Nanobody mutations against a Polaromonas ankyrin repeat protein

The target was an ankyrin repeat domain-containing protein from Polaromonas sp., and the sequence used may represent just one domain of it.

Target sequence: MDRAFNADSLPIVRALLASGANVNACDSNNDQLIHSVASFGDVELLTSVIAAGGNVNASNNYRVQPIQLAALWGKTAMLQALIAAGADIHTLALSGKQPIHNAAKSKSAEALKILIGAGSNVNAKDDDGRRPLDFALQSGTSEMVAVLRAAGAVTGAN

Starting nanobody (VHH): QVQLVESGGGLVQAGGSLRLSCAASGLPSNINIRGWFRQAPGKEREFVAAIDSLGFTAYADSVKGRFTISRDNSKNTQYLQMNSLKPEDTAVYYCAAGPSYSYPYDEDYAYWGQGTQVTVSS

Folding the sequences together gives this model.
């Protein structure tokens, strides 16, 4: 069937969940429904996916988990919901980045505060030796830099 | 060789509608996120909309409710339906494509079209 996809996926996803579709089906990158929900969905949909058997810690081919995507997109309500559902705040992607590195790229100081409050290591190094503060200084806001420094963050050079 | 080619731009009156298309060819298999960005004269390029491989969408607040992103995977084409256009929507519109972990920020998209002009007159 030749067809253009509609722009809004949420009604389609809710219909698939109601029909009993496999919530753990994945694409060529091993991205599952829960990765898309963490990036672009809402907390109500996350709850439904988890109730249907979705894995809050599912890893794609890049070892990226839903919590890293919520952190990267600065989705603070989603980030809190994933943490409450048992997401691993210390999980490592293939680059050695943890969710706090993703939050430091997100331009959301609130995402950083959530992860710091949950116990993230503000001085975690990725595989290139970069720390969350290095990302915030490169492309973040002055509020993000202040939040990290108040929590004891230092640059990778120090 | 990767190519993204926008079409469908033009002049339209305020309140009108326009549909942009972006035909893609040669994209690697790990490129699953499609996006639209725009740049008005004298301004930085800004995010407009994104769609992932499952059809989930995100929109900038300034266009939410008026613009609709879609994709046709059988044609490797993405679309931007722009309704209720305002003069402030006047910009060059760029389609973009990136990995499944792509950000709403332009520096993380790997492939870009050359842009198509949209002009909204009052």
């Amino acid at each position: 069937m030749d067809r253009a996809f509609n722009a809004d996926s949420l009604p389609i996803v809710r219909a698939l969940l109601a029909s009993g579709a496999n919530v753990n089906a994945c694409d060529s990158n091993n991205d599952q429904l829960i990765h898309s929900v963490a990036s672009f969905g809402d907390v109500e949909l996350l709850t439904s996916v988890i109730a249907a058997g979705g894995n809050v810690n599912a890893s794609n081919n890049y070892r990226v988990q839903p919590i890293q995507l919520a952190a990267l997109w600065g989705k603070t309500a989603m980030l809190q919901a994933l943490i409450a559902a048992g997401a691993d705040i210390h999980t490592l992607a293939l680059s050695g980045k943890q969710p706090i590195h993703n939050a430091a790229k997100s331009k959301s100081a609130e995402a950083l505060k959530i992860l710091i409050g949950a116990g993230s290591n503000v001085n975690a190094k990725d595989d290139d030796g970069r720390r969350p503060l290095d990302f915030a200084l490169q492309s973040g806001t002055s509020e993000m830099v202040a939040v990290l420094r108040a929590a004891g963050a230092v640059t990778g050079a120090n | 060789q990767v190519q993204l080619v926008e079409s469908g731009g033009g002049l339209v009156q305020a309140g009108g509608s326009l549909r942009l298309s972006c035909a893609a060819s040669g994209l690697p298999s790990n490129i699953n996120i499609r996006g639209w960005f725009r740049q008005a004269p004298g301004k930085e390029r800004e995010f407009v909309a994104a769609i992932d491989s499952l059809g989930f969408t995100a929109y900038a607040d300034s266009v939410k409710g008026r613009f609709t992103i879609s994709r046709d995977n059988s044609k490797n084409t993405q679309y931007l339906q722009m309704n209720s256009l305002k003069p402030e929507d006047t910009a060059v519109y760029y389609c973009a494509a990136g990995p499944s972990y792509s950000y709403p920020y332009d520096e993380d998209y790997a492939y870009w079209g050359q842009g198509t002009q949209v002009t909204v007159s009052s």

The site spanned several helices, which supplied target residues such as Ser36, Phe40, Leu72, Trp73 and Lys105, and neighbouring loops bearing Asp31, Tyr62 and Lys97. Numbering runs sequentially along each chain and follows no antibody scheme. All structures and binding changes were computed, the changes from a model's assessment of each interface, and none was measured. Each mutant was made from, and compared with, the best design so far, called the working design.

The first mutant combined L54N and F56N in CDR2 with S100A in CDR3, and predicted affinity fell sharply. The binder's Leu54 had rested against target Leu33, Phe56 had filled a largely hydrophobic patch including target Val13, Leu33, Val37 and Phe40, and Ser100 had hydrogen-bonded to target Asn29 and Asp31. The mutant could not be placed reliably. Polar asparagines probably suited that patch poorly, though no single mutation could be blamed.

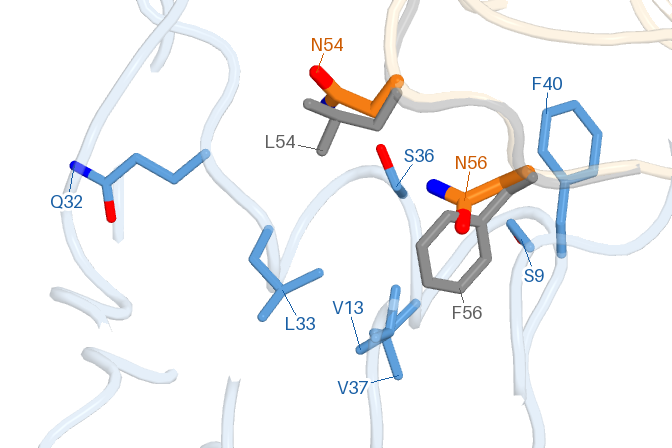
F56N and L54N laid onto the earlier pose near target Val13, Leu33, Val37 and Phe40, with old side chains gray, new ones orange and target residues blue. Only one of the repeated predictions is pictured each time, with dashes for its possible hydrogen bonds; the text follows the consensus of the predictions, so the two can differ.

With D52A in CDR2, predicted affinity dropped steeply. The binder's Asp52 had hydrogen-bonded to target Ser36 while lying against target Phe40. Alanine cannot make that side-chain bond, and the complex became uncertain, suggesting that the aspartate helped to position the loop.

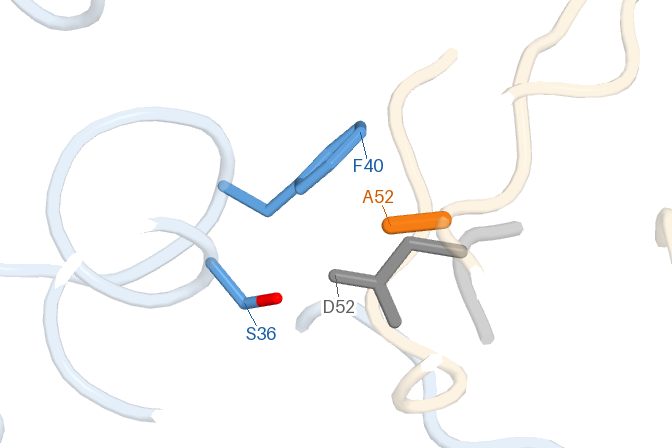
D52A beside target Ser36 and Phe40.

F56L left predicted affinity about level. Leucine kept target Ser9, Ser36 and Phe40 but no longer reached the rest of the patch. The pose shifted: the binder gained backbone hydrogen bonds to target Ser9 and Asn29, while its Asn30 lost the bond to target Tyr62. These exchanges may have offset the smaller side chain. The working design kept phenylalanine.

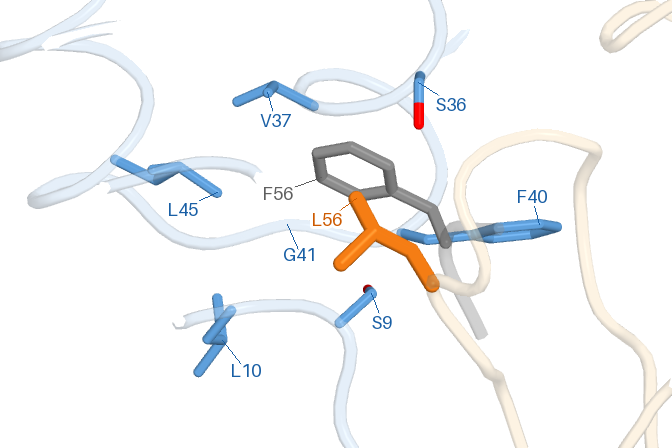
F56L with target Ser9, Ser36, Val37 and Phe40.

Pairing I33G in CDR1 with P104M in CDR3 lowered predicted affinity. The binder's Ile33 had touched target Phe40, and its Pro104 had sat against target Trp73. No dependable pose emerged for the mutant. Either a lost hydrophobic contact or more flexible loops could have been responsible.

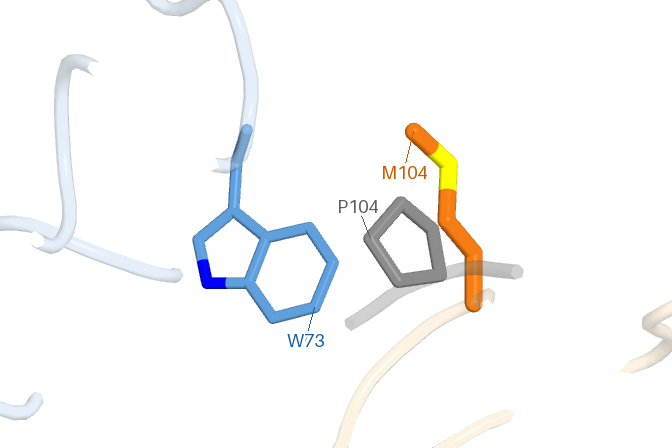
P104M next to target Trp73.

T57K, S100M and Y103F together raised predicted affinity. In a shifted pose, the binder's Lys57 met target Asn6 and formed a salt bridge with target Asp8, whereas threonine had touched Ala7. Met100 traded the serine's hydrogen bonds for contact with target Asp31 and Leu69. Phe103 only grazed target Leu72 and Trp73, where tyrosine had leaned on Leu72 and Lys105. The charge pair and methionine's long nonpolar reach were both plausible contributors, but their effects were not separated. All three mutations entered the working design.

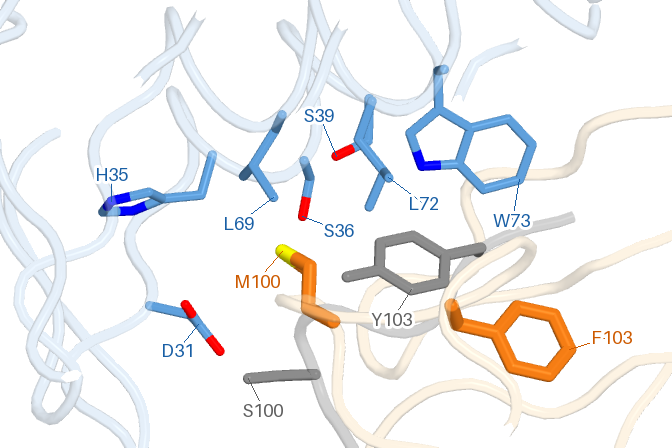
S100M and Y103F with target Asp31, Leu69, Leu72 and Trp73.

After P104G, predicted affinity declined. Glycine made no lasting contact where the binder's proline had met target Trp73, and binder Phe56 also lost target Val37. Proline offers a nonpolar ring and restrains the backbone, and this single mutation suggested that one or both properties mattered.

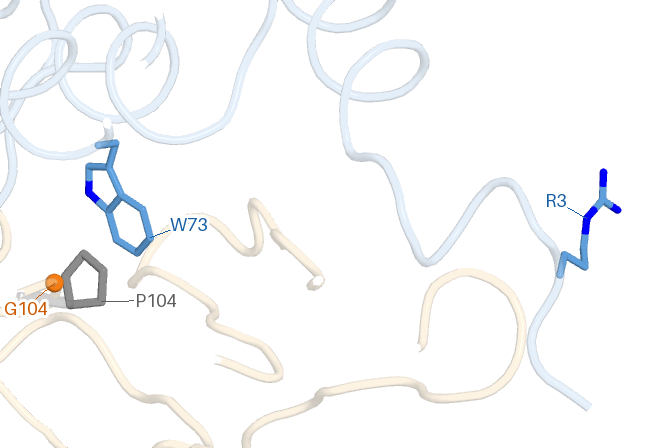
P104G near target Arg3 and Trp73.

The next mutant carried I33V and D108G, and predicted affinity rose. The binder's Val33 touched target Phe40 as isoleucine had, and position 108 in CDR3 had no stable target contact before or after. Binder Met100, however, gained target Ser36 and Ser39. The loops may have settled differently, although the contacts did not show which mutation helped. Both were carried forward.

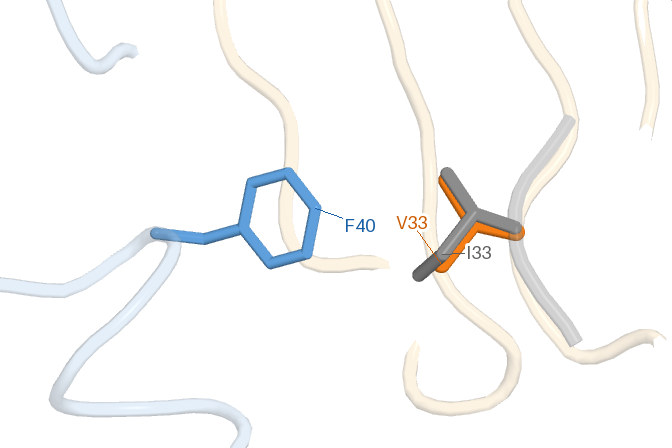
I33V beside target Phe40.

A50S in CDR2, combined with P104A, brought a large fall in predicted affinity. The binder's Ala50 had lain against target Phe40, which the more polar serine scarcely reached. Pro104 had covered target Leu72 and Trp73, but alanine merely brushed Leu72, and neighbouring Tyr105 lost target Lys107. Two nonpolar contacts thus weakened at once, leaving the share of each unknown.

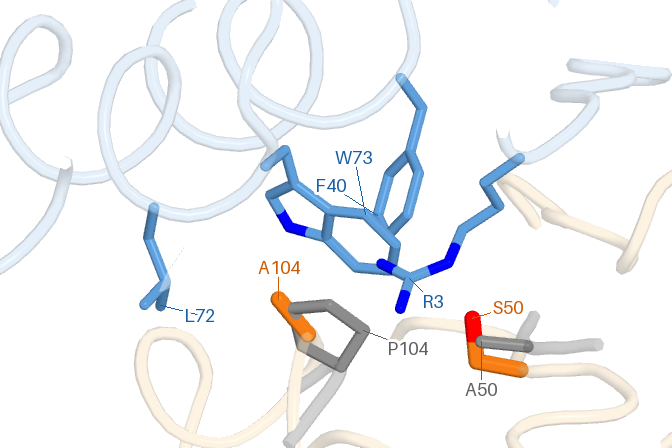
P104A and A50S with target Phe40, Leu72 and Trp73.

For N32Y, F56V and Y105E together, predicted affinity was far lower. The binder's Asn32 had hydrogen-bonded to target Asp27 and Asp31, Phe56 had occupied its hydrophobic patch, and Tyr105 had lain along target Lys105, Ser106 and Lys107, bonding to the Ser106 backbone. The model found no convincing arrangement. Even with lysines nearby, adding a glutamate did not make up for disturbing these three contact points.

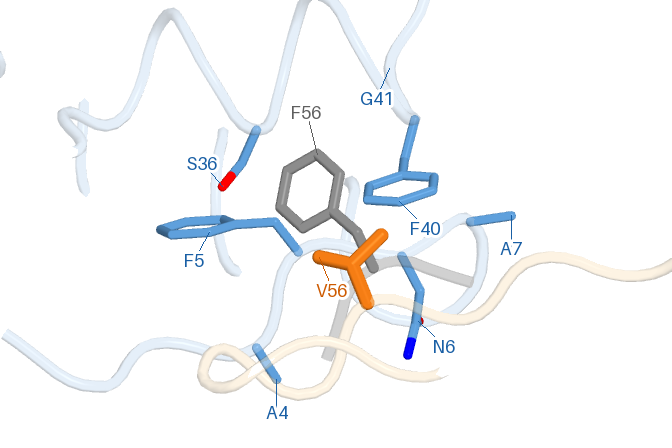
F56V with target Phe5, Ser36 and Phe40.

S102L in CDR3 reduced predicted affinity. The binder's serine had no persistent target contact, and leucine only skimmed target Leu72, so the added hydrophobic bulk found little to cover. The backbone hydrogen bond from binder Gly55 to target Ser9 also disappeared, a distant change that the local contacts did not explain.

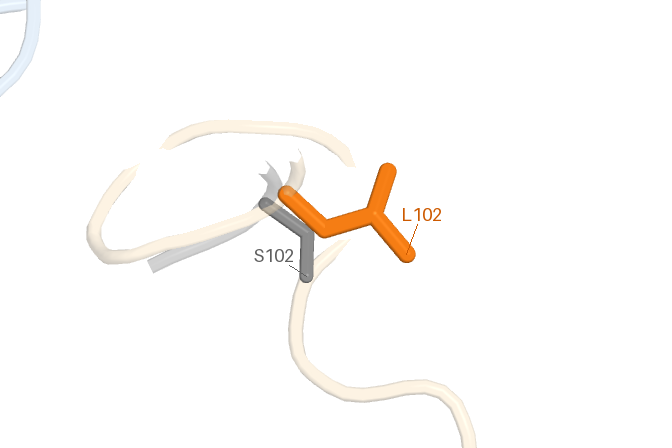
S102L, with no target residue close enough to be drawn.

When F56Y was joined with Y101K, predicted affinity plunged. The binder's Tyr101 had rested on target Tyr62 and Val64, and Phe56 on the patch around target Val37 and Phe40. The mutant's placement was unresolved. A hydroxyl may have been hard to bury in that patch, or lysine may have been a poor substitute for an aromatic ring.

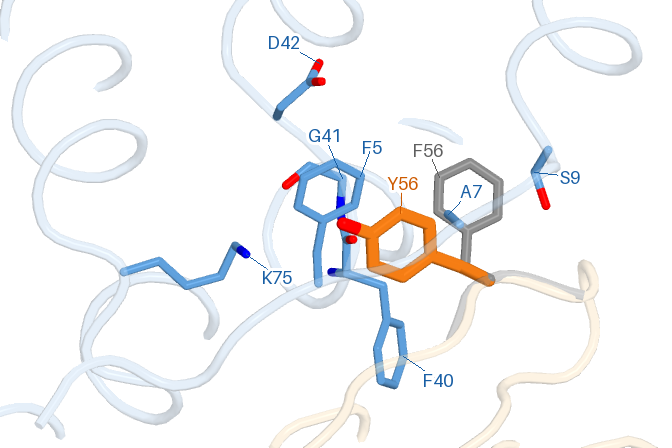
F56Y laid onto the earlier pose near target Phe5, Ser9 and Phe40.

M100R cut predicted affinity substantially. The binder's methionine had nestled among target His35, Ser36, Ser39 and Leu69. Arginine kept Leu69, made a salt bridge with Asp31 and hydrogen-bonded to Ser36, but gave up His35 and Ser39. Elsewhere, binder Phe103 gained target Phe40 as Ala50 lost it, and Tyr105 lost target Lys107. The new polar bonds apparently did not repay the cost of fitting a bulky charged group into this space.

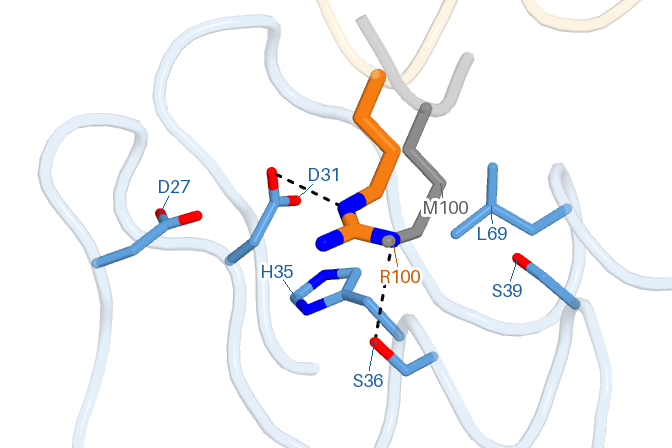
M100R among target Asp31, His35, Ser36, Ser39 and Leu69.

The CDR2 mutations G55V, F56G and Y59H sent predicted affinity down steeply. The binder's Gly55 had formed a backbone hydrogen bond with target Ser9, while Tyr59 had only lightly touched target Asn6. The resulting complex was too uncertain to read. Removing the Phe56 ring was a likely cause, though valine at position 55 could also have strained the loop.

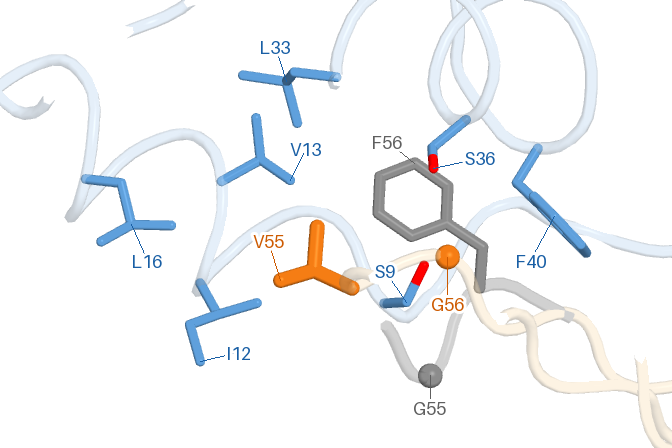
F56G and G55V near target Ser9, Val13, Leu33 and Phe40.

With E107D in CDR3, predicted affinity increased. The binder's glutamate had formed a salt bridge with target Lys105, and aspartate paired with both Lys97 and Lys105. Binder Pro99 also gained contact with target Tyr62. The shorter side chain seemed to hold the same charge in a better place between the lysines, and it joined the working design.

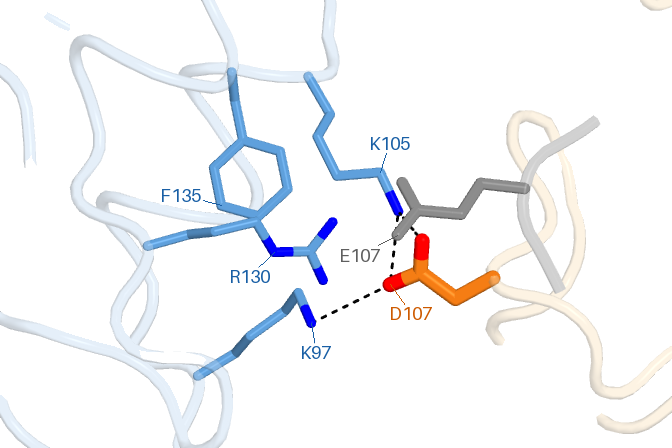
E107D with target Lys97 and Lys105.

D107A produced a steep drop in predicted affinity. Both salt bridges to the target lysines vanished, and alanine made no regular contact in their place. The pose moved, with binder Pro99 leaving target Tyr62 and binder Phe103 losing its backbone hydrogen bond to target Trp73. This supported the idea that the carboxylate anchored CDR3.

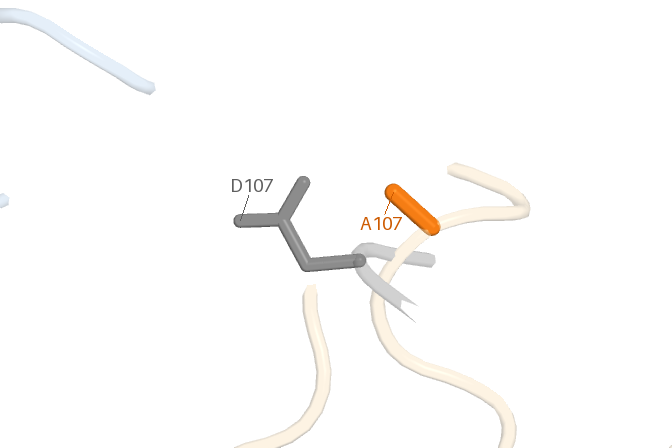
D107A with the old binder laid onto the new pose and no target residue close enough to be drawn.

The best design overall was the E107D mutant, which also carried I33V, T57K, S100M, Y103F and D108G. Its predicted affinity was far above that of the starting nanobody, and its interface was modelled with confidence.

Final sequence: QVQLVESGGGLVQAGGSLRLSCAASGLPSNINVRGWFRQAPGKEREFVAAIDSLGFKAYADSVKGRFTISRDNSKNTQYLQMNSLKPEDTAVYYCAAGPMYSFPYDDGYAYWGQGTQVTVSS

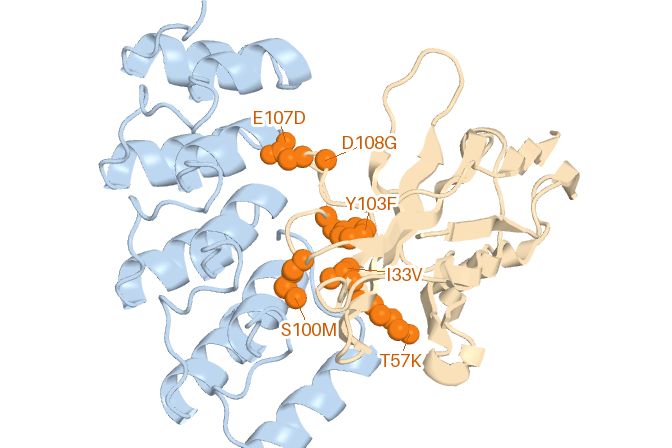
The final complex, with the target pale blue, the binder pale orange and side chains that differ from the start shown as orange spheres.

Against this target, the predictions favored nonpolar contact around Phe40 and Trp73, supported by well-placed aspartates. In the binder's CDR2, that meant Asp52 bonding to target Ser36 and a sizeable hydrophobic residue at position 56, where phenylalanine and leucine fared about equally. In CDR3, it meant Pro104 against target Leu72 and Trp73, and an acid at position 107, preferably aspartate, for target Lys97 and Lys105. Methionine at position 100 suited the space by target His35, Ser39 and Leu69 much better than arginine.

The binder's Asn32, Ala50, Lys57, Tyr101, Phe103 and Tyr105 also contacted the target in the final model, but were only ever changed alongside other positions, so their individual value remained uncertain. The predictions argued against alanine at 52 or 107, glycine at 104, leucine at 102 and arginine at 100, where even a new salt bridge came with much weaker modelled binding.